Q: What is the starting design, and how does it sit on its target?

A: It is a nanobody against a bacterial ArsR family transcriptional regulator. All structures and binding effects here are computed predictions, not measurements.

Q: These are the sequences, each numbered sequentially, with no antibody numbering scheme.

Target: MDADSLSRAFAALADPTRRDLLSRLTLGDATVGELAAPYDMSLQAVSKHLTVLESAGLVTRRRDAQRRPVHLDAEVLGELTDWIDRHRAAAEARYSRLDEVLQQLEDPVPSSTPRSTDSPEGPP

Starting nanobody: EVQLVESGGGVVQPGGSLRLSCVASRITSRLNLMAWYRQTPGNQRDWLATIIGFLPPTYADSVKGRFTVSRDNAKNTVYLQMNSLRPEDTALYYCRDILRDYWGQGTLVTVSS

Folding the sequences together gives this model.
């Protein structure tokens, strides 16, 4: 996945409506009308969300005899997940080392929850 | 082609817990888009939960708060943690690769006193 595709995918998933649309598509393909029904949004507004998802490669719109159903593309999700999993693994390694240091310093604050604020661009 | 193998089913008392596993036995499986279903005799398969990559999982109303899905990509495994089990949860449980529409053979869960 190139840098532009990665950026479009993250931008597409920053919006909660687009995340909910993807979740609904896991149950099966759906038309724009079927996706729009629960939102009290116009078909045009839902179609704009779907265009963003399609530009990011997260969905496809079939223009065949199936009345243009929207289909989830799991390969793009897979690439995003692989990217995030690599960065999460590096972050978890950092938290494990931090926990060891804190225990050696006799810190009175017990920590059983790793902090998620540190972004692990560092460990190769 | 891709084989999905569910395990962890068994007999449990009402109120008990079980953790089901779904292992993708072929290297080409991706756990980005996986779901759990269950089936009782004479009925269609009921959707329970879906994992979409790093997105929050989704759940059927009947299991929200009691069931939790997770995945471990290093082990090619998806989990279904089932808590507060009831007799009506007795079923054959399946995992599904949504992208390829592959299903496992199922693992039986029986909840009885």
């Amino acid at each position: 996945m190139d840098a532009d595709s990665l950026s479009r995918a993250f931008a597409a998933l920053a919006d909660p409506t687009r995340r909910d649309l993807l979740s609904r598509l896991t149950l099966g393909d759906a038309t724009v009308g079927e996706l729009a029904a629960p939102y009290d949004m116009s078909l045009q507004a839902v179609s704009k969300h779907l265009t963003v998802l399609e530009s990011a490669g997260l969905v496809t719109r079939r223009r065949d005899a199936q009345r243009r159903p929207v289909h989830l593309d799991a390969e793009v999700l897979g690439e995003l997940t692989d990217w995030i999993d690599r960065h999460r693994a590096a972050a978890e390694a950092r938290y494990s080392r931090l926990d060891e240091v804190l225990q050696q310093l006799e810190d009175p604050v017990p920590s059983s929850t790793p902090r998620s604020t540190d972004s692990p661009e560092g460990p190769p | 082609e891709v084989q999905l193998v569910e395990s962890g089913g068994g007999v449990v008392q009402p109120g008990g817990s079980l953790r089901l596993s779904c292992v993708a036995s072929r290297i080409t499986s991706r756990l980005n888009l996986m779901a759990w279903y269950r089936q009782t005799p004479g009925n269609q398969r009921d959707w329970l939960a879906t994992i979409i990559g790093f997105l929050p999982p989704t759940y059927a109303d009947s299991v929200k708060g009691r069931f939790t899905v997770s995945r471990d990509n290093a082990k090619n495994t998806v989990y279904l943690q089932m808590n507060s089990l009831r007799p009506e949860d007795t079923a054959l449980y399946y995992c599904r690769d949504i992208l390829r529409d592959y299903w496992g053979q199922g693992t039986l869960v029986t909840v009885s006193s």

Which residues meet?

A: The nanobody lies across a helical surface. In CDR2, F54 rests against target L13, L80, T81 and I84, while T50, I52 and L55 cover the stretch from target R19 to T26. In CDR1, R30 forms a salt bridge with target D82, and N32 touches target L77 and G78. CDR3's L99 meets target A74, and framework R71 pairs with target D85.

Q: What does T50→K do in CDR2?

A: It is predicted to improve binding and becomes the running best. Threonine only leans on target T26. The longer lysine also reaches target L27 and hydrogen-bonds to the side chain and backbone of S23, which probably explains the gain.

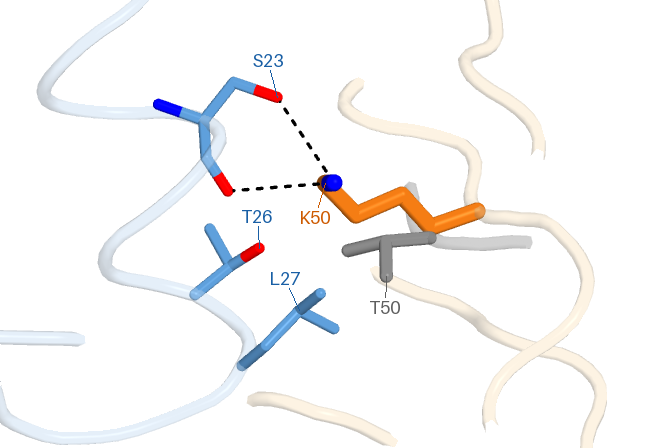
T50→K beside target S23, T26 and L27, with the old side chain gray, the new one orange and target residues blue. These views use one predicted model apiece and draw its polar contacts as dashes; the discussion ignores those that don't recur across predictions.

Q: And F54→P, in the same loop?

A: This variant ranks far lower. Phenylalanine fills a largely hydrophobic patch including target L13, L22, L77 and I84. The variant has no reliable placement, but proline likely covers too little of the patch and constrains the loop.

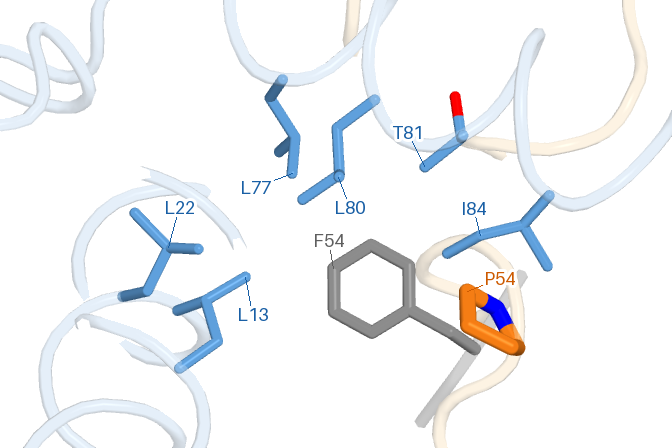
F54→P with target L13, L22, L77, L80, T81 and I84.

Q: How does L99→K fare in CDR3?

A: It is predicted to impair binding. Leucine lies against target A74 and E75. Lysine might seem suited to that glutamate, but no trustworthy pose emerges, so the cause is unclear.

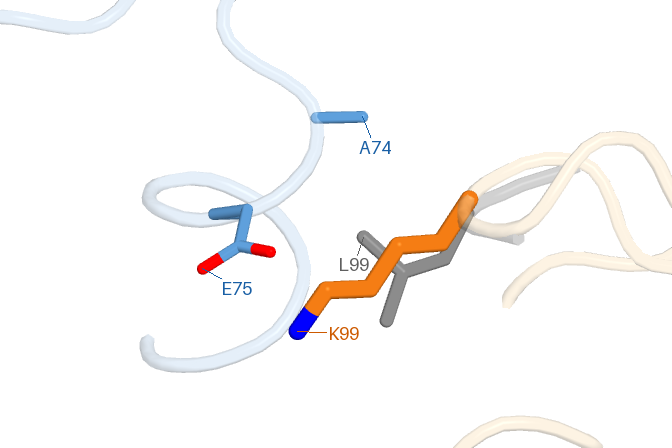
L99→K, overlaid on the earlier pose, near target A74 and E75.

Q: What about F54→Y?

A: The substitution is predicted to be very harmful, and the model cannot place the binder confidently. Tyrosine adds only a hydroxyl, which may be costly to bury among the target's leucines.

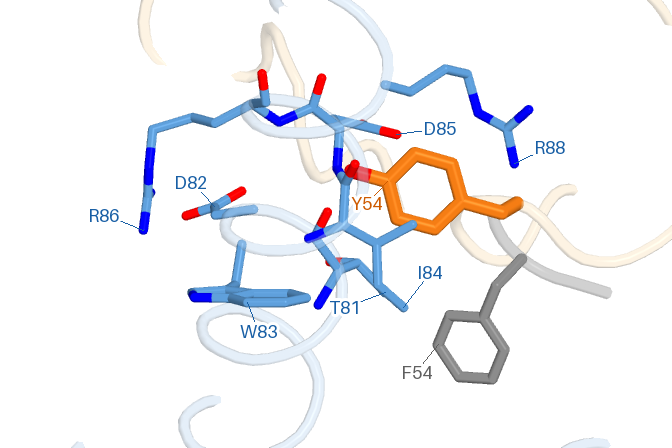
F54→Y, overlaid on the earlier pose, near target T81, I84, D85 and R88.

Q: What happens with L99→P?

A: It ranks about level and is not kept. Proline holds on to target A74 but loses E75, while hydrogen bonds come and go elsewhere. Leucine's full bulk seems dispensable.

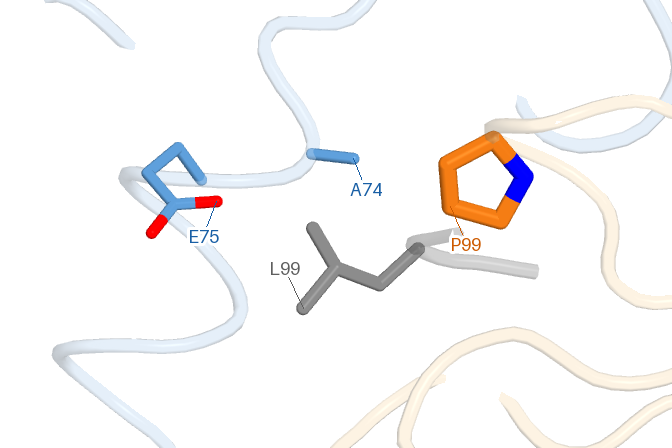
L99→P beside target A74 and E75.

Q: And I52→P, F54→L and L55→I together in CDR2?

A: They are predicted to impair binding severely. The original residues touch target S23 and T26, the hydrophobic patch, and R19, respectively. With no dependable pose and simultaneous changes, no single substitution can be blamed.

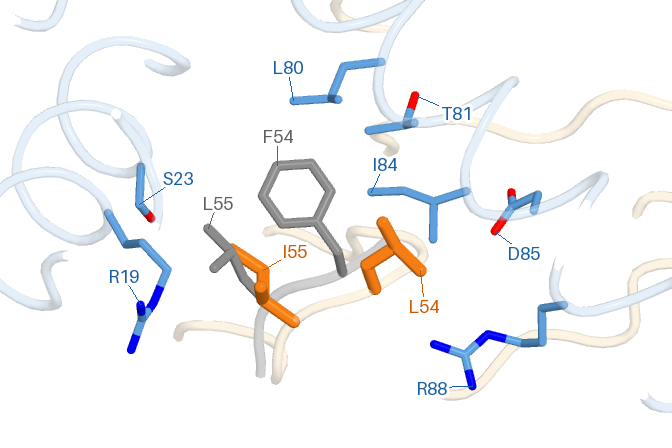
F54→L and L55→I, overlaid on the earlier pose, near target R19, S23, T81 and I84.

Q: What does K50→Y do?

A: It ranks far lower, with no convincing pose. A rigid ring probably cannot reproduce lysine's hydrogen bonds to target S23, and may crowd T26 and L27.

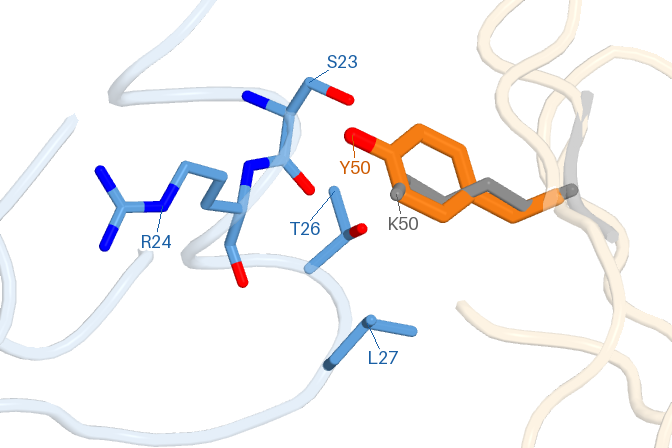
K50→Y, overlaid on the earlier pose, near target S23, R24, T26 and L27.

Q: How about R30→Q in CDR1, combined with K50→T and L99→K?

A: The combination is predicted to improve binding greatly and becomes the running best. The pose shifts. Binder Q30 gives up the salt bridge to target D82 and only grazes D85, while binder K99 moves off target A74 and E75 to touch G78 and pair with D82. The restored T50 hydrogen-bonds to target S23, and framework Y37 gains a hydrogen bond to target T26 and contact with L27.

L99→K alone ranks lower, so its effect depends on its company. Removing R30 may free target D82 for the lysine, but no substitution can take sole credit.

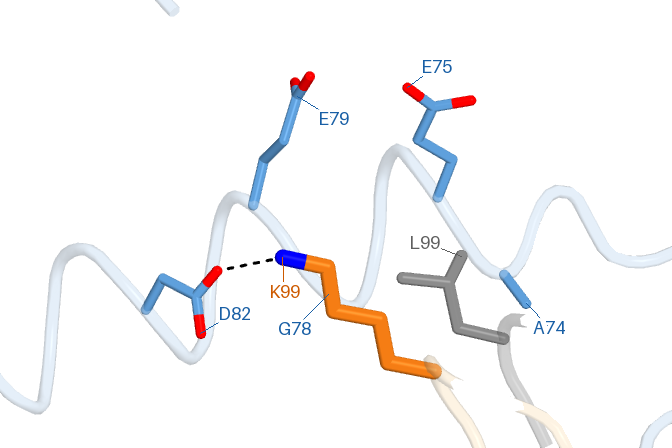
L99→K with target A74, E75, G78, E79 and D82.

Q: What follows from N32→A in CDR1?

A: The variant ranks far lower. Alanine still touches target T81, as asparagine does, but the pose moves and binder Y37 loses target T26 and L27. A polar group here may help hold the arrangement, though the local contacts do not show how.

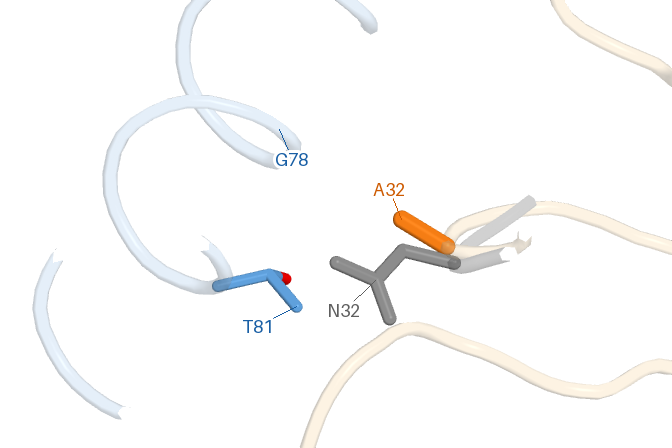
N32→A, with the old binder overlaid on the new pose, near target G78 and T81.

Q: And N32→S and L33→F in CDR1, with T58→F in CDR2?

A: Together they are predicted to be very harmful. Beforehand, N32 touches target T81, L33 touches target L77, and T58 meets target R19 and hydrogen-bonds to S23. The added rings could crowd the interface, but without a credible pose the cause stays open.

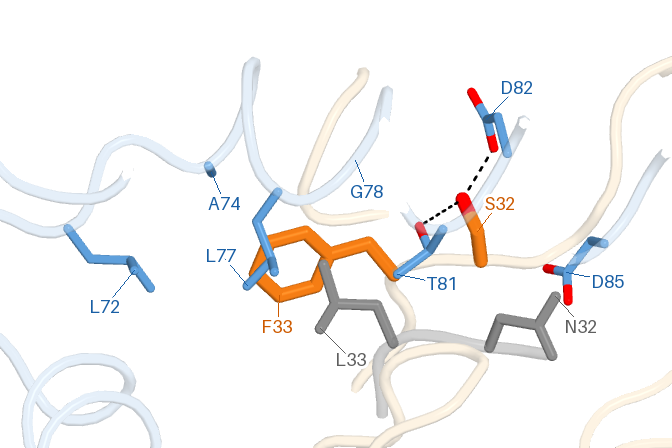
L33→F and N32→S near target A74, L77, T81 and D82.

Q: What about Q30→I?

A: It is predicted to be harmless, though no gain, and is dropped. Glutamine merely brushes target D85 and isoleucine makes no lasting contact, so this position seems peripheral in the shifted pose.

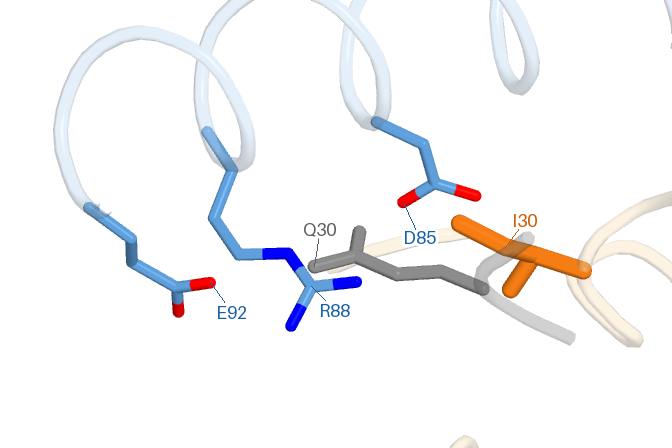
Q30→I near target D85, R88 and E92.

Q: And its CDR1 neighbor, S29→A?

A: The ranking is essentially unchanged, and serine stays. Neither side chain engages the target consistently.

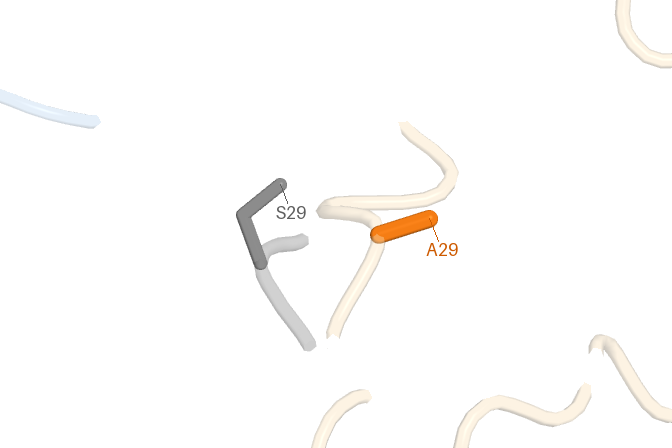
S29→A, with the old binder overlaid on the new pose and no target residue close enough to draw.

Q: How does R96→Y fare in CDR3?

A: It is predicted to impair binding sharply. Arginine hydrogen-bonds to the backbone of target T26, whereas tyrosine hardly reaches that residue. The long, flexible donor is likely an important anchor.

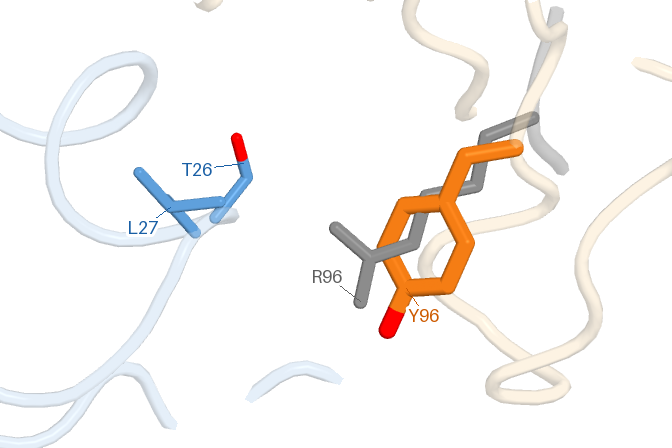
R96→Y beside target T26 and L27.

Q: What does T58→Y do?

A: It ranks lower. Tyrosine gains a hydrogen bond to target R24 but loses threonine's bond to S23 and contact with R19. The pose shifts, and binder Y37 again leaves target T26 and L27, suggesting that the ring displaces more than it adds.

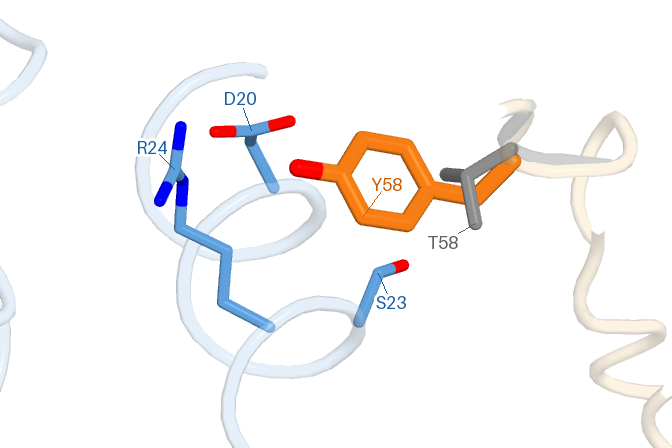
T58→Y, with the old binder overlaid on the new pose, near target D20, S23 and R24.

Q: And T50→N, F54→M and L55→M in CDR2?

A: This variant ranks far lower and cannot be placed with confidence. In the running best, T50 bonds to target S23, F54 lies on target I84 and R88, and L55 meets target L13 and R19. Flexible methionines may fit less snugly, but their effect cannot be separated from the asparagine's.

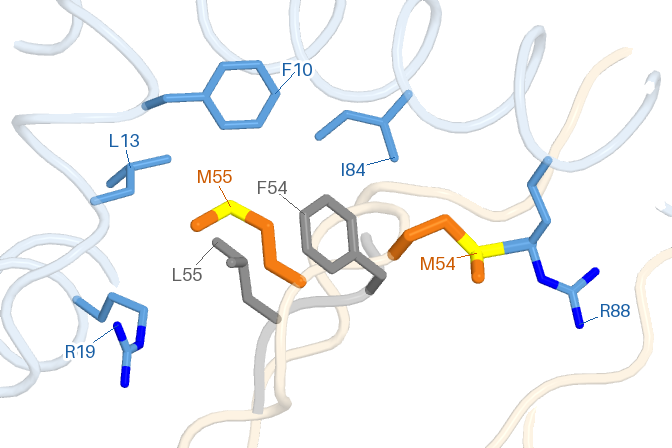
F54→M and L55→M near target F10, L13, R19, I84 and R88.

Q: What about N32→S alone?

A: It is predicted to be helpful and becomes the running best. Serine keeps the contact with target T81 and adds hydrogen bonds to T81 and to the side chain and backbone of D82. Elsewhere, binder P56 meets target R19 and framework W103 meets target L27. A short hydroxyl group apparently fits better than asparagine's amide and offers bonds that alanine cannot. The earlier loss involving serine therefore probably comes from L33→F, T58→F or the combination.

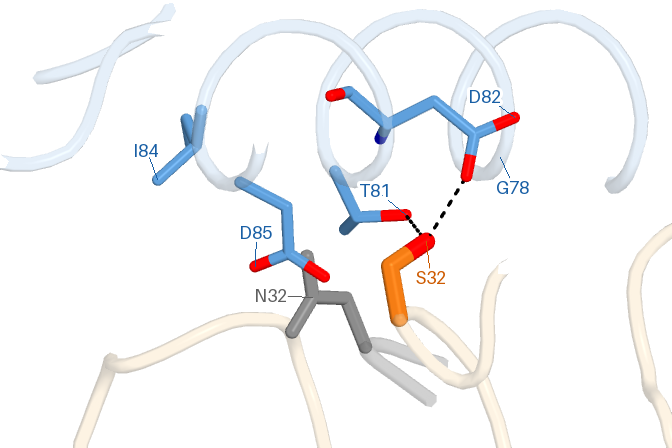
N32→S with target G78, T81, D82, I84 and D85.

Q: Which design is best overall?

A: That variant, which carries R30→Q, N32→S and L99→K, with T50 as at the start. It ranks far higher than the starting design, and its interface is predicted with confidence.

Final nanobody: EVQLVESGGGVVQPGGSLRLSCVASRITSQLSLMAWYRQTPGNQRDWLATIIGFLPPTYADSVKGRFTVSRDNAKNTVYLQMNSLRPEDTALYYCRDIKRDYWGQGTLVTVSS

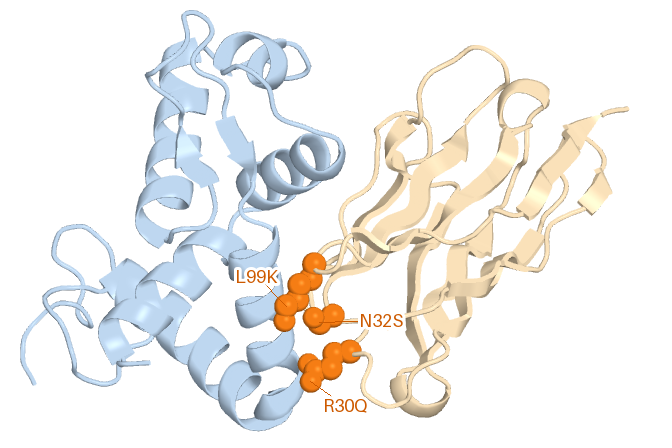
The final complex, with the target pale blue, the binder pale orange and side chains that differ from the start as orange spheres.

Q: What does this target want from a binder?

A: Along the target's acidic helix, the predictions favor a small hydrogen-bonding residue at binder position 32 for T81 and D82, and positive charges: R71 for D85 and K99 for E79 and D82. That lysine is favored only alongside Q30 and T50.

Along target R19 to L27, they favor compact threonines at binder positions 50 and 58 bonding to S23, with Y37 and R96 holding T26. Lysine also suits position 50 in the initial pose. Binder F54 and L55 supply hydrophobic contact, ending against target R88 and against L13, R19 and Y95, respectively. Positions 29 and 30 tolerate the nonpolar replacements tried in the shifted pose.

The predictions disfavor tyrosine at binder positions 50, 58 and 96, alanine at 32, and every tested variant that replaces F54.